Client: This site mixes oily side chains with charged ones, spread over helices and a strand. How does a binder cover the hydrophobic surface while satisfying the polar groups around it?

The target is a plasmid stabilization system protein: MERVSYHRLARRELNEAAQYYESESPCLGAAFLDEVEHCTQAIANFPEAAPLITETIRRRLLLRFPYALLYTIKSDRVRVLAVMNLKRRPMYWVGRE

My starting minibinder, of 86 residues, is: MTRKEILYDEIEPLLKKFGNRPSPEFRREFDEIFFGGSGFVFEDQDEESENILPLLSKYKFRKLLEKYRDQFTDGELAEFERLLNR

Backbone model:
């Protein structure tokens, strides 16, 4: 199982999405966080399972929410670069590696 | 003291107050929610995460109460829900 860490801007995106969903309905932000946590564990267990979208960045889709985790595999850990809203332009995470 | 630790300190006395100790299995799962970590490792500190991660702990605790609802009276479950809605 690999160590997984969140880039500062991925953390902000996680917090913003969770707050958004919780404001929409009680417990919805918590459910979002729970699914992201499970996806993070899946990435830690099987870091190469998700498809590459660039030479180094992989994308793992959430099941219940229109979001994806973008991540890279580093020599000493896996790094989540973005908690990407699939309904926004994708280029805002370029350069985070 | 983190917000998760504050939440734990509010719940633990209620578990003891009703004179019913939940099963060892319930207790292990309860401890994991509050002391097993969130599963997130952030490269920097952020006060906003301190506001939303307790939401996850509350959610998991509500699910735990439902899973083991037969170990509690309806009155005890209502008291926990009142605490969680504070």
């Amino acid at each position: 199982m690999e160590r997984v860490s969140y880039h500062r801007l991925a953390r902000r995106e996680l917090n913003e999405a969770a707050q958004y969903y919780e404001s929409e309905s009680p417990c919805l932000g918590a459910a979002f966080l729970d699914e992201v946590e499970h996806c993070t564990q899946a990435i830690a267990n099987f870091p190469e399972a998700a498809p590459l979208i660039t030479e180094t960045i992989r994308r793992r889709l959430l099941l219940r929410f229109p979001y994806a985790l973008l991540y890279t595999i580093k020599s000493d850990r896996v790094r989540v670069l973005a908690v990407m809203n699939l309904k926004r332009r994708p280029m805002y995470w370029v350069g985070r590696e | 003291m983190t917000r998760k630790e504050i939440l734990y300190d509010e719940i633990e006395p209620l578990l003891k107050k009703f004179g019913n100790r939940p099963s060892p299995e319930f207790r292990r799962e309860f401890d994991e929610i509050f002391f097993g970590g969130s599963g997130f490792v952030f490269e920097d500190q952020d006060e906003e995460s301190e506001n939303i991660l307790p939401l996850l702990s509350k959610y998991k605790f509500r699910k735990l109460l439902e899973k083991y609802r037969d170990q509690f009276t309806d009155g005890e479950l209502a008291e926990f829900e009142r605490l969680l809605n504070r």

Consultant: Every structure and binding outcome here is computed, not measured. The binder's loop places F40 and F42 against target Y6 and L14, while its third helix lays I52 and L56 against target L33. Each trial mutates the binder and is compared with the parent sequence, the best design so far.

Client: Can you tell me whether E43D, D44E and S57A improve or worsen binding?

Consultant: Neither; the prediction looks neutral, so the parent sequence stays. In the loop, the shorter D43 keeps a salt bridge to target R77 but loses S5, Y6 and R79, while E44 still pairs with target R11. Helix position 57 makes no lasting contact either way. New contacts from binder E48 may offset the losses.

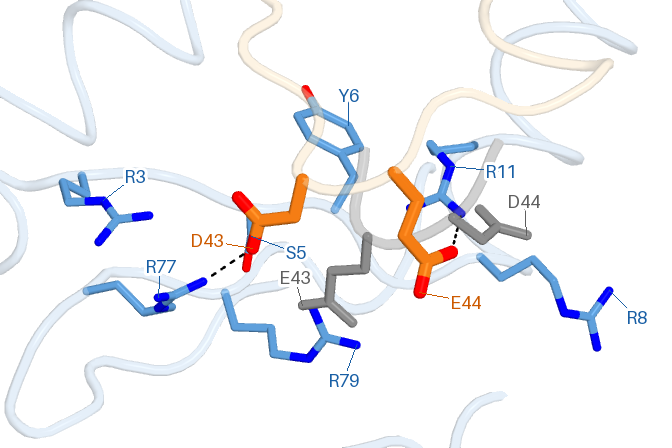
E43D and D44E near target Y6, R11 and R77, with old side chains gray, new ones orange and target residues blue. Only one of the repeated predictions is pictured each time, with dashes for its possible hydrogen bonds; the text counts only contacts that most of the models share.

Client: Suppose someone swaps in F40L, E43D and Y59R. Is that an upgrade?

Consultant: No, a large predicted downgrade. The smaller L40 no longer reaches target L14 and L33, and D43 loses its predecessor's bonds. On the helix, R59 gains a salt bridge to target D34, apparently too little to compensate.

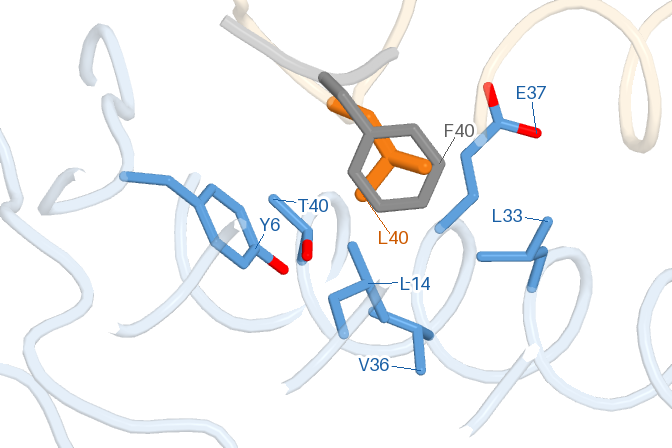
F40L among target Y6, L14, L33 and V36.

Client: What's the verdict on S38T, F42W and D46P?

Consultant: Unfavourable, with weaker predicted binding. Among these loop residues, T38 gains a hydrogen bond to target E37, but W42 loses target Y6, and P46 gives up target R11 and N15. The bulkier ring or rigid proline may distort the loop.

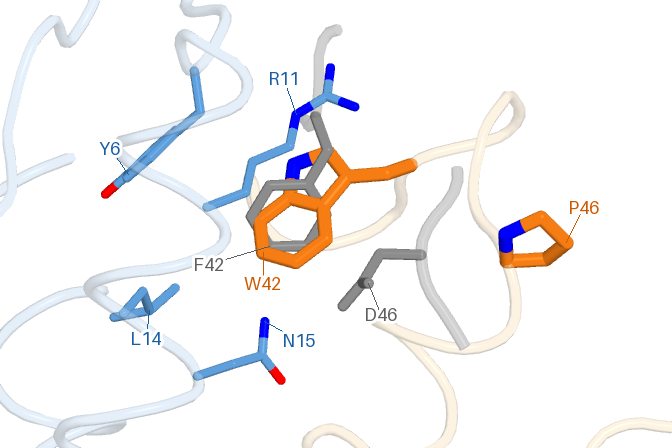
F42W and D46P beside target Y6, R11, L14 and N15.

Client: Say we engineer in I52Q, L56M and Y59L. Gain, loss, or no real change?

Consultant: A large predicted loss. The original helix residues cover a patch including target N15, A30 and L33. The variant cannot be placed reliably, so its contacts are unknown, though polar glutamine may be a poor neighbour for target L33.

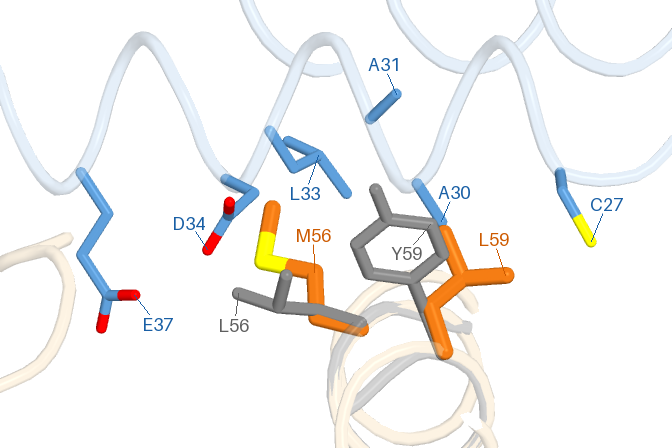
Y59L and L56M overlaid on the parent pose, near target A30, L33 and D34.

Client: What would you expect from F40L, E43L and Y59M?

Consultant: Expect much weaker binding, with no dependable bound arrangement. The mutations remove the ring against target Y6 and L14, the charge paired with target R77 and R79, and the ring over target A30. Their effects cannot be separated.

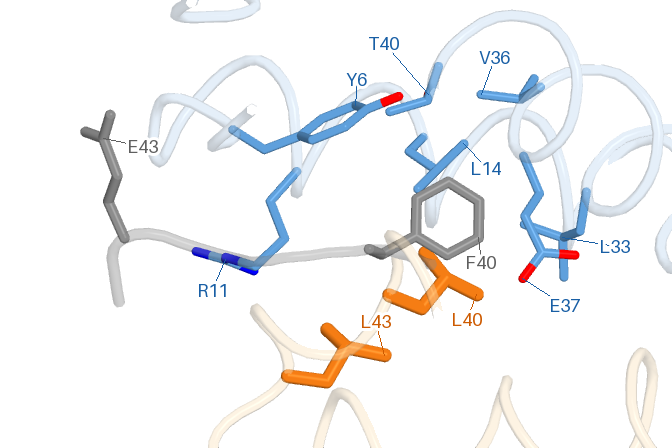
E43L and F40L overlaid on the parent pose, near target Y6, R11 and L14.

Client: Do F42V, E43Q and L55A improve or worsen binding?

Consultant: They worsen it greatly in the prediction, leaving the pose uncertain. Binder F42 normally rests against target Y6, R11 and L14, and helix residue L55 against target E22. Shrinking both probably sacrifices packing, and neutral Q43 cannot form salt bridges.

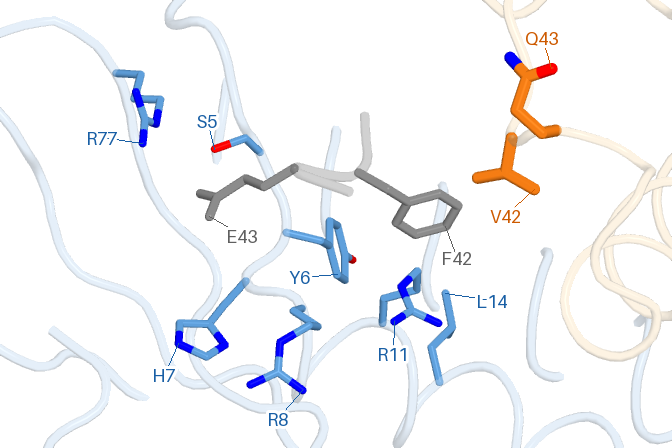
E43Q and F42V overlaid on the parent pose, near target Y6, L14 and R77.

Client: Would V41Q, E43D and D46T be an upgrade?

Consultant: Yes, a large predicted upgrade, and all three enter the parent sequence. Where V41 met target S5 and Y6, binder Q41 lies against target V4 and hydrogen-bonds to its backbone. D43 and T46 surrender salt bridges, while binder L55 gains target A30 and L33, and binder N51 gains target N15. Glutamine's amide suits an exposed strand backbone, but the benefit may come from the whole rearrangement.

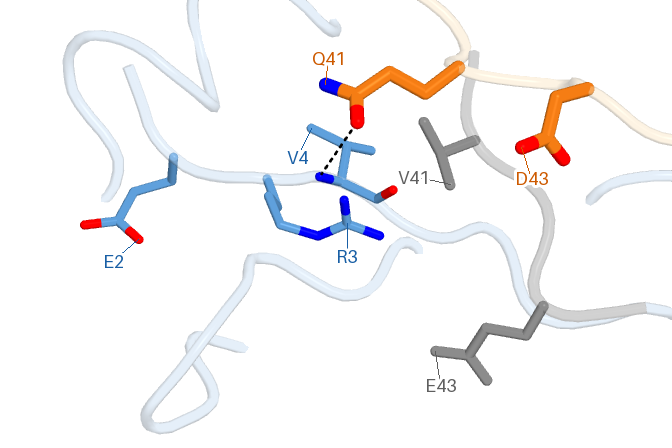
E43D and V41Q near target E2, R3 and V4, with the old binder overlaid on the new pose.

Client: What's the verdict on F40Y, E48Q and L55V?

Consultant: Strongly unfavourable as modelled, with no trustworthy pose. Y40 brings a hydroxyl to a largely oily site, Q48 removes a helix charge beside target R11, and V55 shortens the reach toward target A30 and L33. Any could contribute.

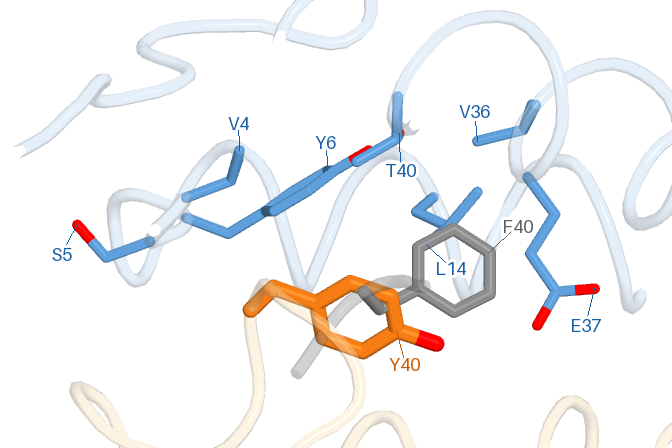
F40Y among target Y6, L14, V36 and E37.

Client: Say we introduce F18H, R21N and D44E. Gain, loss, or no real change?

Consultant: A predicted gain, and all three carry forward. Loop positions 18 and 21 have no stable target contact before or after. E44 keeps the salt bridge to target R11, and binder F42 loses target L14. These contacts don't explain the improvement.

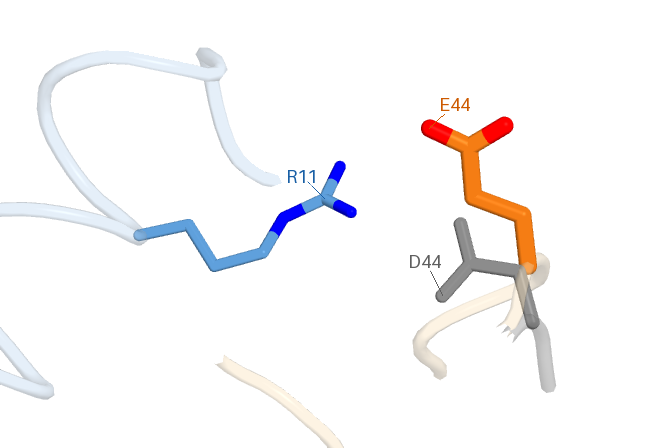
D44E beside target R11.

Client: What would you expect with E44Q, I52H and L55V?

Consultant: Expect far weaker binding. No reliable pose emerges, but Q44 lacks the charge that pairs with target R11. Binder I52 and L55 both cover target L33, which a polar histidine and a shorter valine probably do less well.

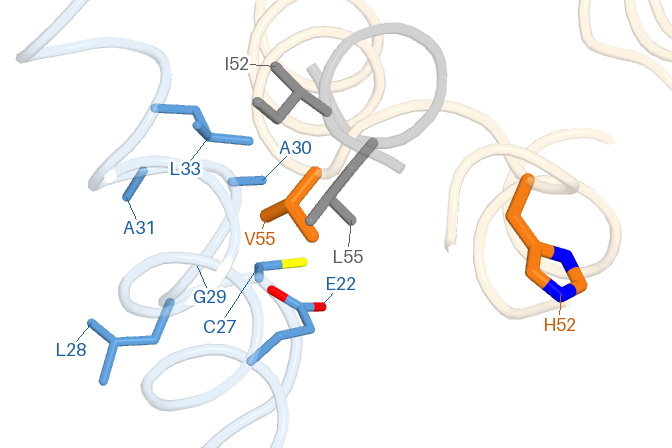
L55V and I52H overlaid on the parent pose, near target E22, A30 and L33.

Client: Can you tell me whether Q41V, E44D and K60H help or hurt?

Consultant: They hurt predicted binding badly. V41 still touches target V4 but loses the hydrogen bond, and D44 lets go of target R11. Helix position 60 trades a salt bridge with target E37 for a hydrogen bond to target D34.

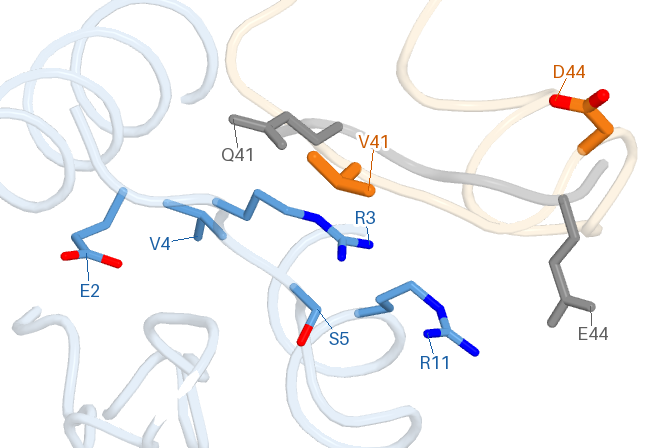
Q41V and E44D near target V4 and R11.

Client: Suppose we swap in D9E, Q41V and E44D. An upgrade?

Consultant: No, a steep computed downgrade. Position 9, in the first helix, stays off the interface. D44 keeps its bridge to target R11 this time, but binder F42 loses target Y6. The hydrogen bond to target V4 disappears again, suggesting that it matters, although Q41V is not isolated.

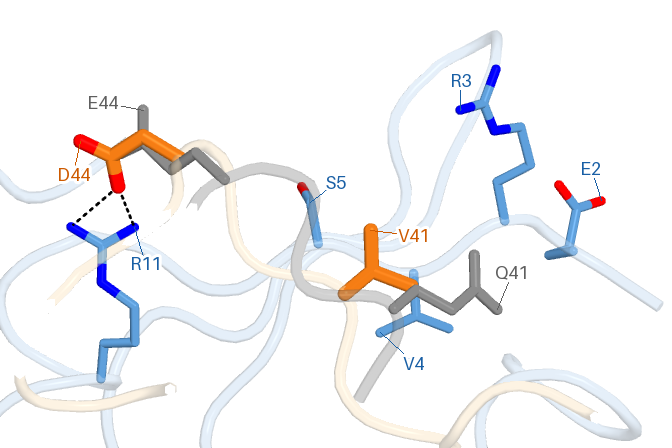
Q41V and E44D beside target V4, S5 and R11.

Client: What's the verdict on F40Y, L55V and Y59F?

Consultant: Unfavourable, with far weaker predicted binding and no settled pose. F59 removes a hydroxyl near target D34. F40Y and L55V again appear together, so added polarity near target L14 or poorer coverage of target L33 is plausible.

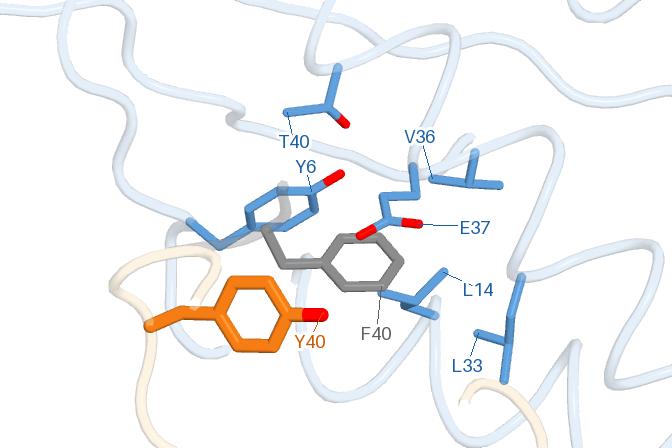
F40Y overlaid on the parent pose, among target Y6, L14 and V36.

Client: Say we build in I6R, G39A and Y59G. Gain, loss, or no real change?

Consultant: A modelled gain, giving a new parent sequence. In the loop, A39 keeps the backbone hydrogen bond to target E37 and adds packing against target E37, T40 and Q41, so its methyl may fill a small gap. G59 only grazes target A30, suggesting that tyrosine's broader contact is dispensable here. Position 6, in the first helix, remains off the interface. No single mutation can take the credit.

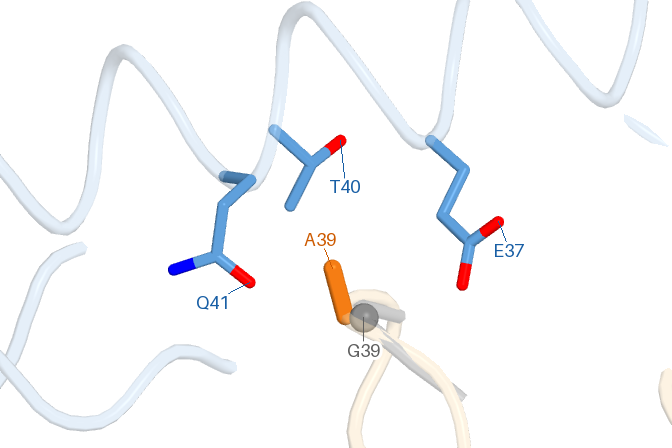
G39A beside target E37, T40 and Q41.

Client: What would you expect from E48R, L55M and L56F?

Consultant: Expect much weaker binding, without a credible pose. Binder E48 lies against target R11 and R12, where arginine probably meets repulsion. Replacing both leucines may also disturb the helix's fit over target L33.

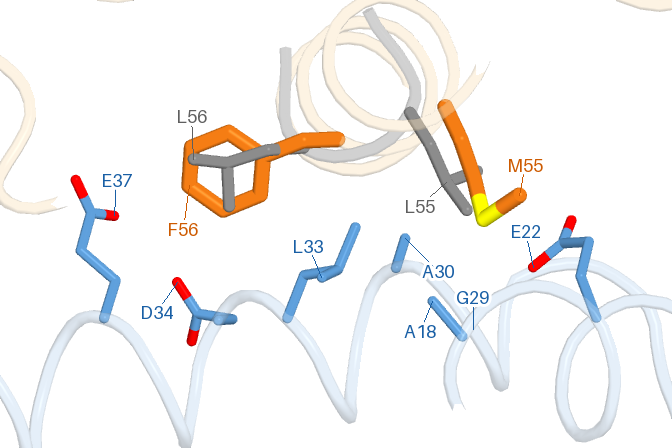
L55M and L56F near target E22, A30 and L33.

Client: Do F40M, Q41F and L56Y improve or worsen binding?

Consultant: They worsen it sharply, as computed. M40 loses target L14, and F41 leaves target V4, having no side-chain group to bond with its backbone. Y56 gains a hydrogen bond to target E37, but binder A39 loses its own.

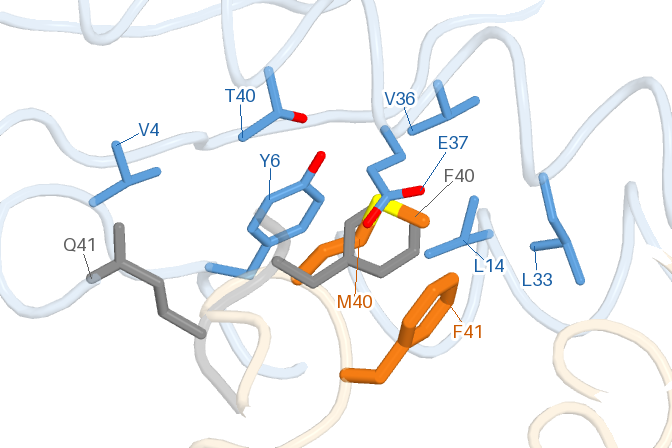
F40M and Q41F near target V4, Y6 and L14.

Client: Would swapping in E44W, N51Q and I52W be an upgrade?

Consultant: No, a large predicted downgrade. Position 44 goes from brushing target R11 to resting on target L14, but Q51 loses target N15, and W52 loses target L14 and L33. The tryptophans may be too bulky, since the loop's bond to target V4 also goes.

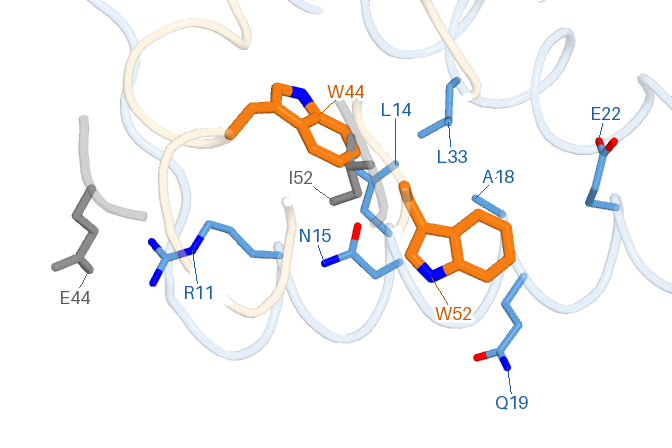
I52W and E44W near target R11, L14, N15 and L33.

Client: What's the verdict on Q41F, E44W and E48N?

Consultant: Very unfavourable in the prediction. The new contacts are unknown because the placement is uncertain. Losing the amide that bonds to target V4, along with two acidic groups near target R11, is a possible cause.

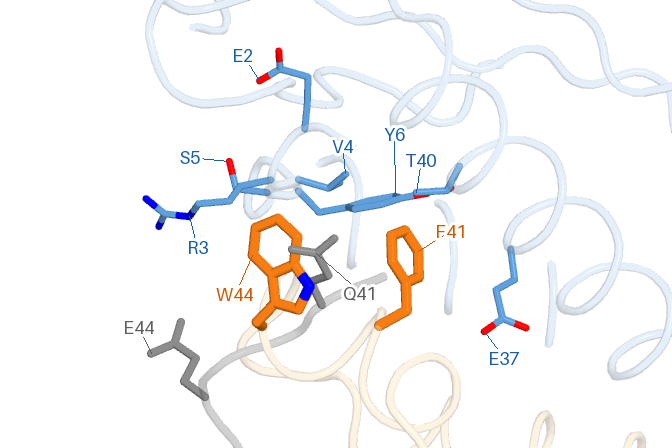
Q41F and E44W overlaid on the parent pose, with target R3, V4 and Y6.

Client: Say we engineer in A39N, Q41Y and F42Y. Gain, loss, or no real change?

Consultant: A large predicted loss. N39 hydrogen-bonds to target Q41 but loses the backbone bond to target E37. Y41 touches target V4 without bonding to it, and Y42 loses target Y6. The larger side chains may unseat the loop.

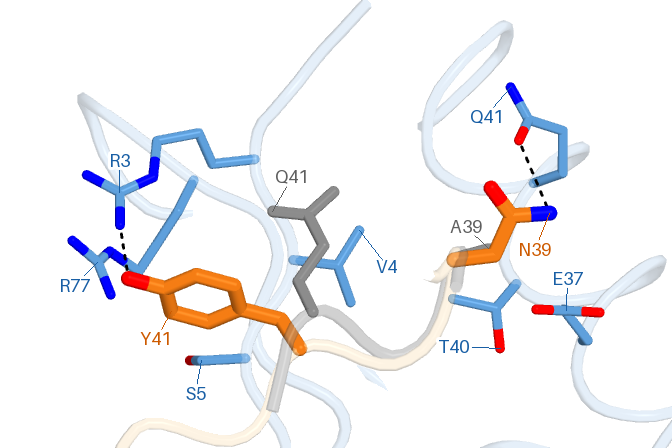
A39N and Q41Y near target V4, E37 and Q41.

Client: Which design comes out best overall?

Consultant: The one carrying I6R, F18H, R21N, G39A, V41Q, E43D, D44E, D46T and Y59G. It is predicted to bind far better than the start, with a confidently modelled interface.

Its sequence is: MTRKERLYDEIEPLLKKHGNNPSPEFRREFDEIFFGGSAFQFDEQTEESENILPLLSKGKFRKLLEKYRDQFTDGELAEFERLLNR

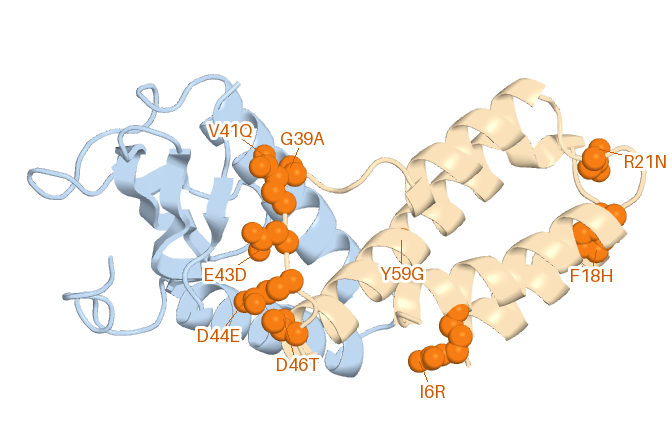
The final complex, with the target pale blue, the binder pale orange and side chains that differ from the start as orange spheres.

Client: So what does this target want from a binder?

Consultant: The predictions favour a closely fitted loop beside a hydrophobic helix face. In the loop, that means a small alanine at 39 against target E37 and T40, phenylalanines at 40 and 42 around target Y6, and glutamine at 41 bonding to the backbone of target V4.

On the helix, they favour aliphatic I52, L55 and L56 over target L33. Complementary charges border that patch: binder E48 sits by target R11 and R12, while binder K60 and K63 pair with target E37 and D34. The starting salt bridges from binder positions 43 and 46, and the ring at 59, appear expendable.

The predictions argue against replacing either phenylalanine, putting aromatics at 41, making 52 polar or bulky, shortening 55, or removing the acid at 48. Because the mutations come in groups, each of these preferences remains an inference.